Engineer: The target is an SH3b domain-containing protein from a Rickettsiales bacterium, and the binder is a 63-residue miniprotein.
Target sequence: MTGFFKTISKIFNYFFFFAVIYLTPDQNFSLGKKNFFSTKYEEANLRNGPGTNHLILYKILQKGYPVYVVEEFENWKRITDYKNRSGWIANSQLSKATYGIILENNSILFKFPTTQSKQIAFLQEDVTFQIIDCKFYWCKINLKGFTGWVETKNFWGSKD
Starting binder: MRQYPVVIEYWSRRRGRRVTFIFPARSPEELVRKARRLIEDGADPEELERKLAAYGVSLDDLS

In silico complex, binder last:
């Protein structure tokens, strides 16, 4: 019958096979703040390939728009954004300045890194902000003269 | 050049206090929907119309 052999083979094969895969580095940690960039200018072209001869798929009409770099070729980077849109952007259109983007409407900007502190403002989805510093599940941010703390679960972007 | 984000401060009927909302002006349809909801909550329609007009958006554009 198949009981012992099937059970041992299934568990052993999965452990052996996926043990090799599980020994690879956690790419989320290694790709954290080093692979987050932002748009440098008010307009940036996102193309289907690395070069000005490639079709423009999207235009990013915002300075300080956070992106995640997944690939590089010459003076071009392939990026993804918070909606998993992908494409190539010129190095000259990117900055290492750290930005985040709000994921859900009515995300709260707090005075201190605690939900018990004063609620400074309600941030709506797609609002971008500069990240000053992060501590555990909180990041201190700047946005149009407002400074405060937002929970990391409420935004997409680089975290320490 | 776009002037983002849009900031509106008002006395919220639902929350019973002054609140500040900060939202993007990237999607005219979404911006109008949010503005109409805030008017229902007590935001000043003329102030919102003025602020939206700076982005070329009118509360009547989605009729």
């Amino acid at each position: 019958m198949t009981g012992f052999f099937k059970t041992i083979s299934k568990i052993f094969n999965y452990f052996f096979f996926f043990a090799v895969i599980y020994l690879t580095p956690d790419q989320n940690f290694s790709l954290g703040k080093k692979n987050f960039f932002s748009t440098k200018y008010e307009e940036a072209n996102l193309r289907n390939g690395p070069g000005t001869n490639h079709l423009i798929l999207y235009k990013i009409l915002q300075k300080g728009y956070p992106v995640y770099v997944v690939e590089e070729f010459e003076n071009w980077k392939r990026i993804t954004d918070y909606k998993n849109r992908s494409g190539w952007i010129a190095n000259s259109q990117l900055s290492k300045a750290t930005y985040g983007i709000i994921l859900e409407n009515n995300s709260i900007l707090f005075k201190f890194p605690t939900t018990q502190s004063k609620q400074i403002a309600f941030l709506q989805e797609d609002v971008t902000f500069q990240i000053i510093d992060c501590k555990f599940y909180w990041c201190k941010i700047n946005l149009k003269g407002f400074t405060g703390w937002v929970e990391t679960k409420n935004f997409w972007g680089s975290k320490d | 050049m776009r002037q983002y984000p849009v900031v509106i401060e008002y006395w919220s009927r639902r929350r019973g206090r002054r609140v500040t909302f900060i939202f993007p002006a990237r999607s005219p349809e979404e911006l109008v929907r949010k503005a109409r909801r805030l008017i229902e909550d007590g935001a000043d329609p003329e102030e919102l119309e003025r602020k939206l007009a700076a982005y070329g958006v009118s509360l009547d554009d989605l009729s």
How does the starting design sit?

Analyst: A caution first: every structure and every change in binding discussed here is a computer model's estimate, not a laboratory measurement. In the model, the binder's second strand lies along a target strand. The backbones of binder Thr20 and Ile22 hydrogen-bond with target Phe122, and Ile22 also pairs with Gln124. Side chains fill in around that pairing. Binder Ile22 reaches target Ala121, Leu123, Val127, Leu143 and Phe146, while binder Arg15, Val19 and Phe21 all lie against target Phe122. Binder Arg17 hydrogen-bonds to target Gln119. At the edges, binder Arg2 meets Leu61, Pro5 meets Lys144, Val7 meets Phe146, and Pro24 and Arg26 sit by Asp126.

Engineer: The first design is p.Phe23Gln + p.Lys34Leu. Phe23, on strand 2, rests against target Gln124. Lys34, on helix 1, only grazes target Asn105 and Gln124. Say what the pair does to the interaction with the target.

Analyst: It is predicted to loosen the interaction, so the running best remains the starting design. The modelled complex is too uncertain to read contacts for either new residue. Glutamine gives up an aromatic surface and leucine gives up a positive charge, and the two losses can't be separated here.

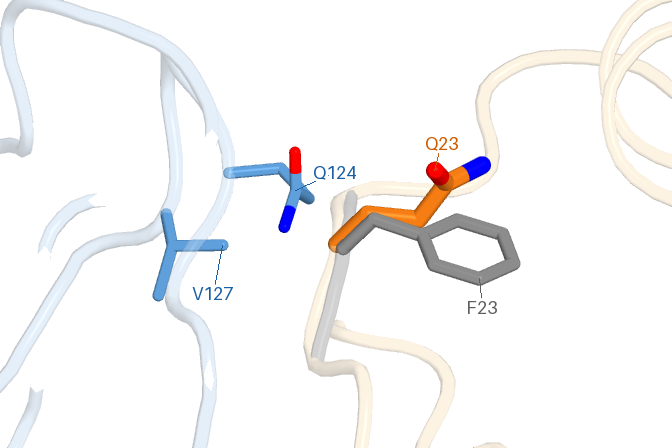
p.Phe23Gln, with the old side chain in gray, the new one in orange, and target residues Gln124 and Val127 in blue. Dashes in these pictures mark polar contacts in a single prediction; the text goes by what most predictions agree on, which may be fewer bonds.

Engineer: Next is p.Phe23Gly alone, which strips the side chain from the same strand position beside target Gln124. Does it make this binder stickier to the target?

Analyst: No, less sticky, according to the prediction, and the running best is unchanged. Again the modelled placement is too unsure to list new contacts. The likely reason is simple: glycine has no side chain to replace the phenylalanine ring that covered Gln124.

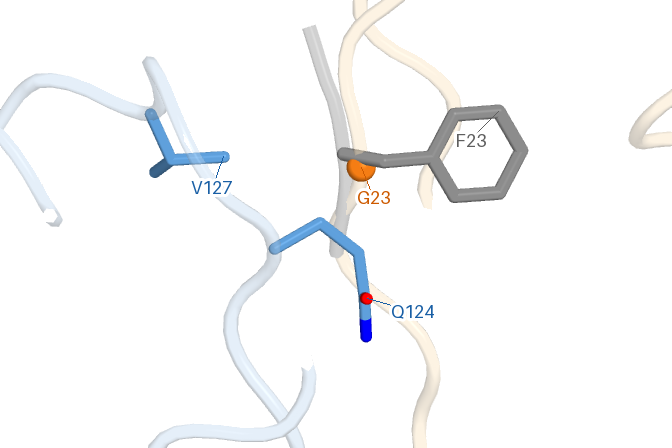
p.Phe23Gly, shown near target residues Gln124 and Val127.

Engineer: Now p.Arg26Ile, in the loop after strand 2. The arginine lies against target Asp126, a positive charge beside a negative one. Tell me whether the substitution affects how the binder binds the target.

Analyst: It seems to: predicted binding improves by a wide margin, and Ile26 is carried forward. The contacts don't explain why. Ile26 has no lasting contact of its own, and binder Phe21 loses its contact with Gln124. The one visible gain is elsewhere, a hydrogen bond from binder Tyr4 to target Thr128.

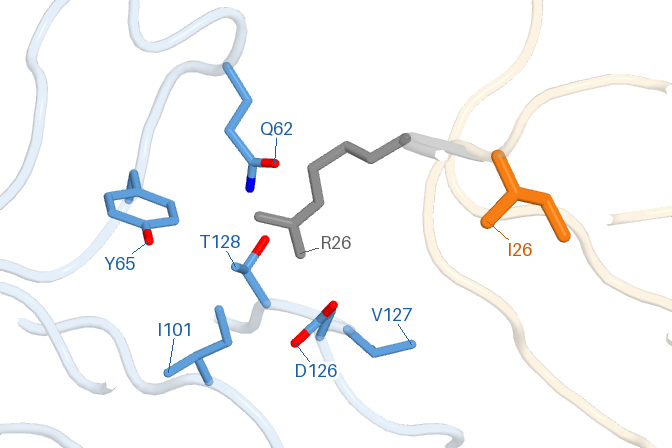
p.Arg26Ile, with target residues Gln62, Tyr65, Ile101, Asp126, Val127 and Thr128 drawn.

Engineer: On that background comes p.Arg15Phe. Arg15 sits in the loop leading into strand 2 and lies against target Phe122. Is the binding of the binder to the target lower or higher afterwards?

Analyst: Higher, by the model's estimate, so Phe15 joins Ile26 in the running best. The new side chain touches the same target residue, Phe122. What changes is the character of the contact: an aromatic ring probably suits a phenylalanine neighbor better than a charged arginine does.

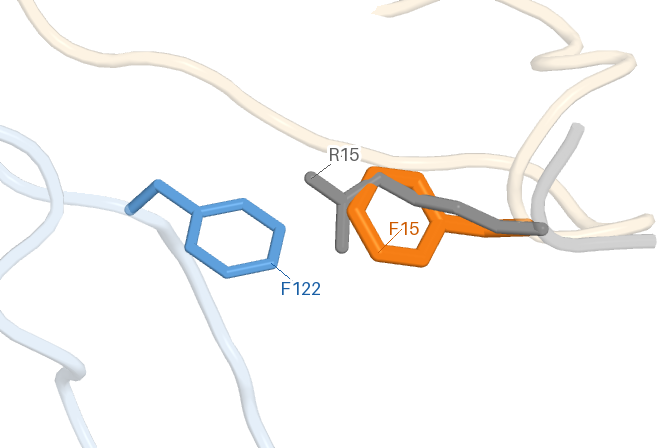
p.Arg15Phe, shown against target residue Phe122.

Engineer: The next design is p.Arg36Leu + p.Arg37Glu. Both arginines are on helix 1, and neither has a steady contact with the target. True or false: the pair makes the binder a weaker binder of the target.

Analyst: True; the predicted weakening is large, and neither substitution is kept. Leu36 and Glu37 don't touch the target either. What disappears is at a distance: binder Tyr4 loses its hydrogen bonds to Thr128. Two positive charges are gone and a negative one has arrived, but the contacts don't show how that would cause so large a drop.

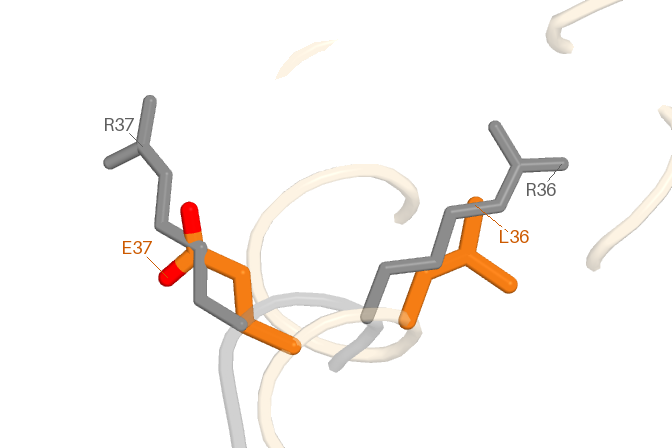
p.Arg36Leu and p.Arg37Glu on helix 1, with no target residue close enough to be drawn.

Engineer: Then p.Gln3Asn + p.Phe21Lys. Gln3, in the loop near the start of the chain, makes no steady contact. Phe21, on strand 2, lies against target Phe122. Describe the binding consequence.

Analyst: Decline, as predicted, and the running best stands. Lys21 has only loose contact with target Asn106, Phe122 and Gln124, and Asn3 is similarly loose near Glu42, Leu61 and Gln62. Tyr4's hydrogen bonds to Thr128 are lost as well. A charged lysine is a plausible poor match for Phe122, though the pair was tried together and the share of each is unknown.

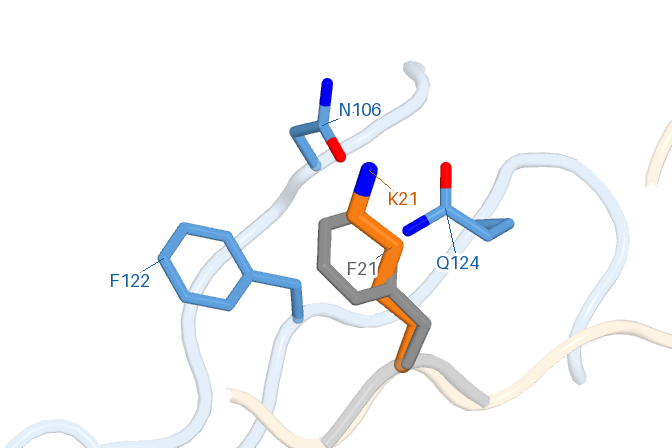
p.Phe21Lys, with target residues Asn106, Phe122 and Gln124 drawn.

Engineer: Now p.Glu49Lys + p.Leu52Ala on helix 2, where neither original residue has a steady contact with the target. Say what this pair does to the interaction.

Analyst: The model expects it to loosen the interaction greatly, so both are dropped. Lys49 and Ala52 have no steady target contact, and Tyr4 again loses its hydrogen bonds to Thr128. Leucine to alanine removes nonpolar bulk, which might matter within the binder itself, but the interface contacts neither show that nor separate the two substitutions.

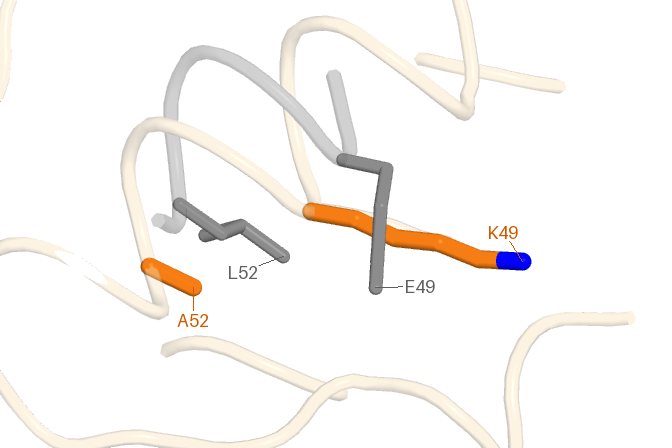
p.Glu49Lys and p.Leu52Ala, with the old binder laid onto the new pose and no target residue close enough to be drawn.

Engineer: Next, p.Gln3Asn + p.Pro24Thr. Gln3 still has no steady contact in the running best, and Pro24, in the loop after strand 2, lies against target Asp126 and Val127. Does this pair make the binder stickier?

Analyst: Yes, stickier, as modelled, and both Asn3 and Thr24 are carried forward. Asn3 now rests on target Gln62, while Thr24 keeps the proline's two neighbors. Around them, binder Arg2 meets Leu61, Val7 meets Lys144 and Phe21 meets Gln124. In exchange, Pro5 leaves Lys144 and Tyr4 gives up its hydrogen bonds to Thr128. A polar asparagine beside a polar glutamine is a reasonable fit, but the gain belongs to the pair.

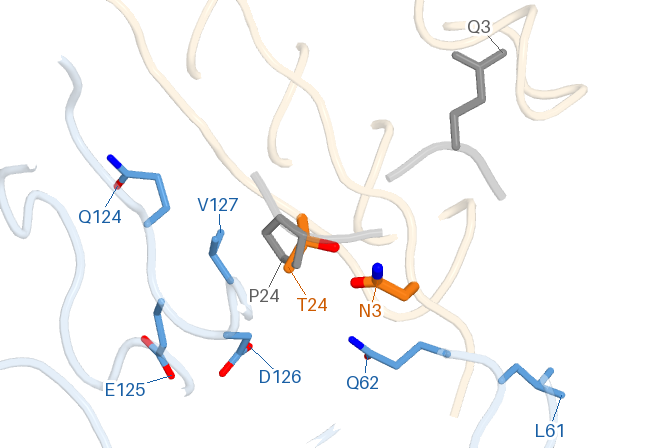
p.Gln3Asn and p.Pro24Thr, with target residues Leu61, Gln62, Gln124, Glu125, Asp126 and Val127 drawn.

Engineer: Now p.Arg17Val on strand 2. The arginine hydrogen-bonds to target Gln119. Tell me whether the substitution affects how the binder binds.

Analyst: It seems to: predicted binding weakens severely, and Arg17 stays. Val17 makes no steady contact with the target. Valine is nonpolar and can't form a side-chain hydrogen bond, so losing the link to Gln119 is the likely cause.

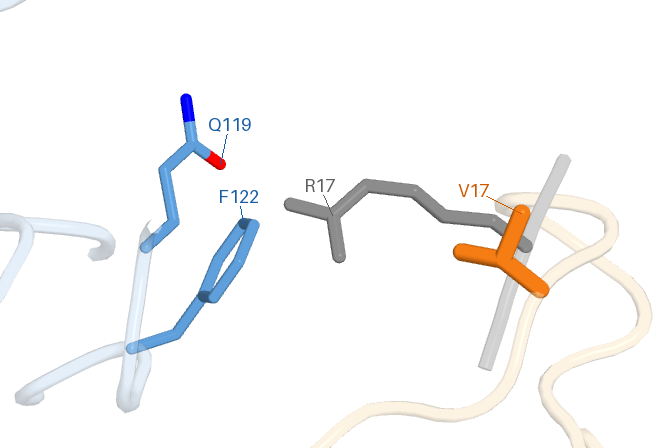
p.Arg17Val, shown near target residues Gln119 and Phe122.

Engineer: The next design is p.Phe15Ser, at the loop position where phenylalanine now lies against target Phe122. Is binding lower or higher after it?

Analyst: Lower, in the model's view, so Phe15 is retained. Ser15 has no steady contact with the target, and binder Arg17 also loses its hydrogen bond to Gln119. A small polar side chain offers Phe122 little of the nonpolar surface that the ring supplied.

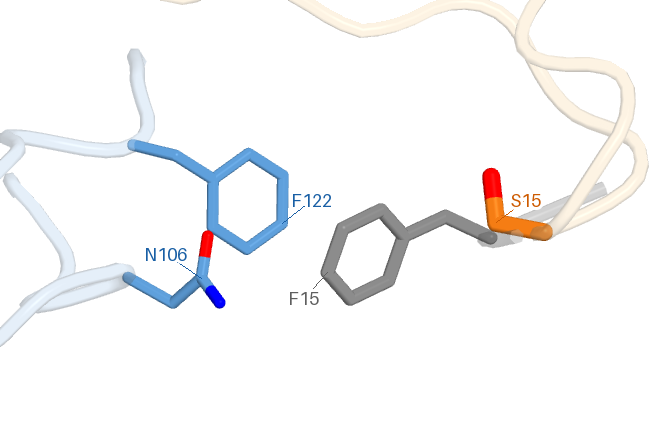
p.Phe15Ser, with target residues Asn106 and Phe122 drawn.

Engineer: Then p.Phe21Tyr, on strand 2, where phenylalanine touches target Phe122 and Gln124. True or false: it makes the binder a weaker binder of the target.

Analyst: True; it is predicted to become weaker, and Phe21 remains. Yet Tyr21 keeps both contacts, and binder Met1 even gains one with target Tyr65. The added hydroxyl may sit poorly in a largely nonpolar spot, but the contact list itself doesn't account for the loss.

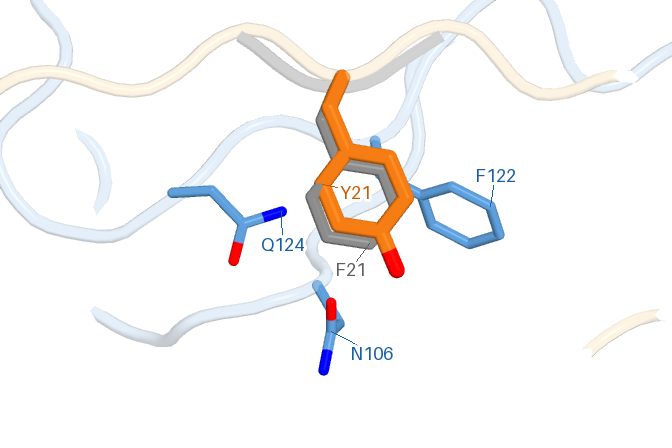
p.Phe21Tyr, shown near target residues Asn106, Phe122 and Gln124.

Engineer: Now p.Phe21Ile + p.Ile26Arg. Phe21 touches target Phe122 and Gln124; Ile26 has no steady contact, and its substitution restores the starting arginine. A verdict on the binding consequence?

Analyst: Improvement, by prediction, and both are carried forward. Ile21 keeps Phe122 and Gln124. Arg26 now hydrogen-bonds to target Gln62 and to the backbone of Asp126, and Met1 reaches Tyr65. Those new polar links are a likely contributor, but the two substitutions arrive together, so neither can claim the gain.

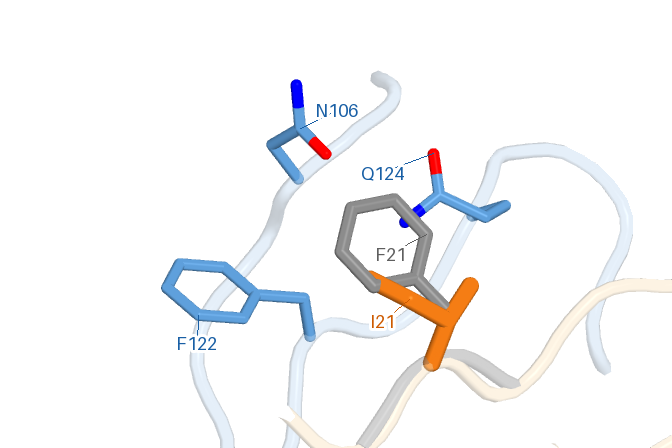
p.Phe21Ile, with target residues Asn106, Phe122 and Gln124 drawn.

Engineer: Next is p.Thr20Phe on strand 2. Threonine lies against target Ala121 and Phe146, and its backbone pairs with Phe122. Say what the substitution does to the interaction.

Analyst: Nothing notable is predicted; the interaction holds, and the running best keeps Thr20. Phe20 has the same side-chain neighbors and the same backbone pairing, while Ile22 picks up target Val127. The preserved contacts fit the flat result, and the larger ring brings no visible advantage.

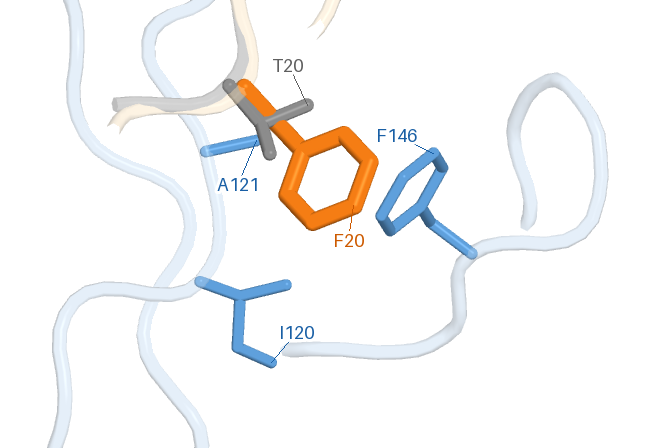
p.Thr20Phe, shown near target residues Ile120, Ala121 and Phe146.

Engineer: Now p.Arg17Leu. In the current running best, Arg17 hydrogen-bonds to target Gln119 and also lies against Phe122. Does leucine make the binder stickier?

Analyst: No, less sticky, the model says, so the arginine stays again. Leu17 finds no steady contact with the target, although Ile22 gains Val127. Like valine, leucine can't replace the arginine's side-chain hydrogen bond, which probably explains the loss.

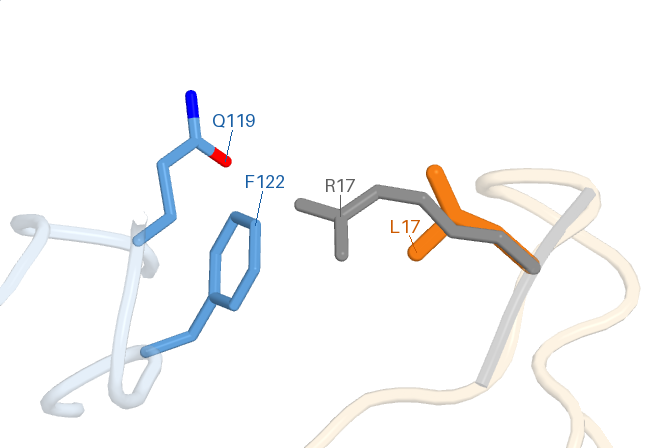
p.Arg17Leu, with target residues Gln119 and Phe122 drawn.

Engineer: The next design is p.Phe15Leu + p.Phe23Tyr. Phe15 touches target Asn106 and Phe122, and Phe23 rests on Gln124. Tell me whether the pair affects how the binder binds.

Analyst: It doesn't appear to, on the prediction, and the running best is unchanged. Leu15 keeps Phe122 but not Asn106, and Tyr23 keeps Gln124. Ile22 gains Val127 while Arg26 loses its hydrogen bond to the backbone of Asp126. Leucine is still nonpolar and tyrosine still aromatic, which may be why little changes, though opposing effects could also cancel.

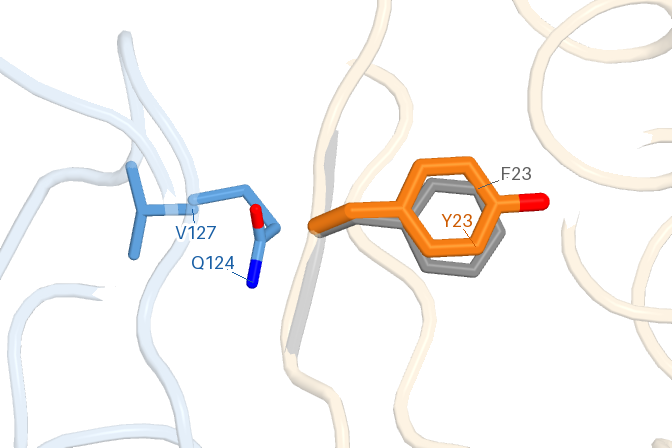
p.Phe23Tyr, shown near target residues Gln124 and Val127.

Engineer: Then p.Arg2Asn, in the loop at the start of the chain, where the arginine lies against target Leu61. Is binding lower or higher?

Analyst: Neither; it is predicted to stay essentially the same, and Arg2 is kept. Asn2 has only a faint contact with Leu61, while Ile22 gains Val127. The arginine's contact with a nonpolar leucine probably contributes little, since its charge has no partner there.

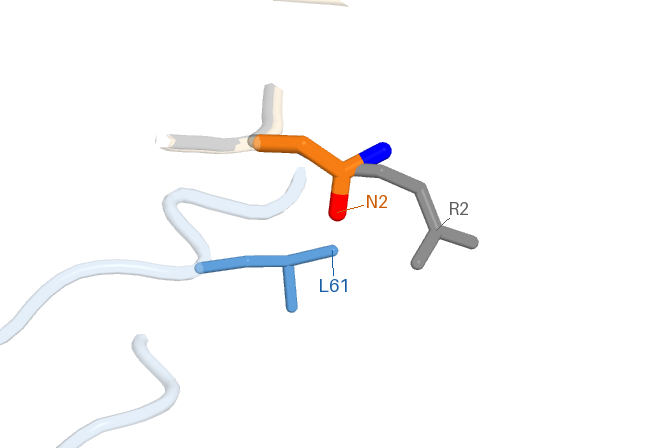
p.Arg2Asn, shown beside target residue Leu61.

Engineer: Now p.Lys34Arg on helix 1, where lysine just brushes target Glu125. True or false: it makes the binder a weaker binder of the target.

Analyst: False; its predicted binding barely shifts, and the running best keeps Lys34. Arg34 does form a salt bridge with target Asp126 and a hydrogen bond to the backbone of Glu125. Both residues carry a positive charge, which suits this acidic patch, but the contacts don't show why the extra links add nothing.

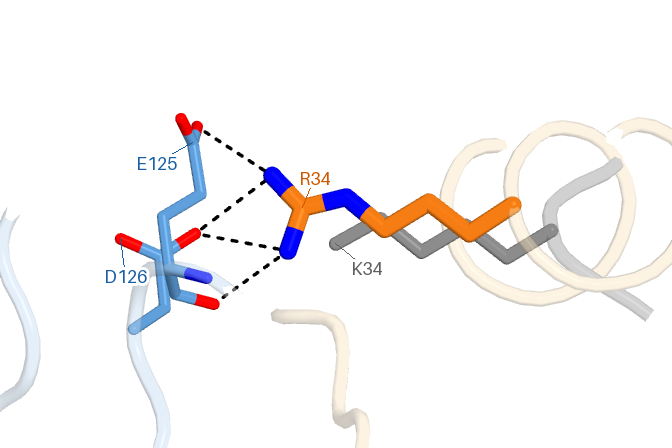
p.Lys34Arg, with target residues Glu125 and Asp126 drawn.

Engineer: Which design stands as the overall best, and what does it carry?

Analyst: It is the one reached with p.Phe21Ile + p.Ile26Arg. Relative to the start it carries p.Gln3Asn, p.Arg15Phe, p.Phe21Ile and p.Pro24Thr, with position 26 back to arginine. Its predicted binding is far better than the starting design's.
Final binder: MRNYPVVIEYWSRRFGRRVTIIFTARSPEELVRKARRLIEDGADPEELERKLAAYGVSLDDLS

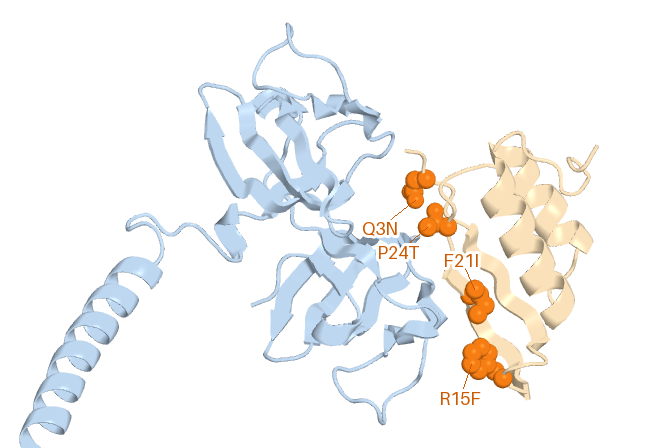
The whole final complex, with the target in pale blue, the binder in pale orange, and the side chains that differ from the start as orange spheres.

Engineer: What does this target want from a binder?

Analyst: The predictions favor a strand that pairs with the target backbone at Phe122 and Gln124, with nonpolar side chains around Phe122. At binder position 15, phenylalanine beats arginine and serine; leucine holds up, though only tested beside Tyr23. Position 21 seems to prefer a purely nonpolar side chain: tyrosine does worse, lysine fares badly in a pair, and isoleucine succeeds in one. Position 23 favors an aromatic residue over glycine, with the paired glutamine and tyrosine results agreeing.

Position 17 calls for arginine to hydrogen-bond with Gln119; valine and leucine both fail there. Near Asp126, position 26 depends on its surroundings, since isoleucine helps early and arginine returns in a later improvement. A positive residue suits position 34, but arginine is no better than lysine. Binder Glu30 already sits close to Asp126 with the same charge, so more acid there looks unwise. Asn3 and Thr24 are favored only as a pair, while positions 2 and 20 tolerate the changes tried.

Avoid, too, treating residues far from the interface as free to change: the paired substitutions on helices 1 and 2 carry large predicted losses without touching the target.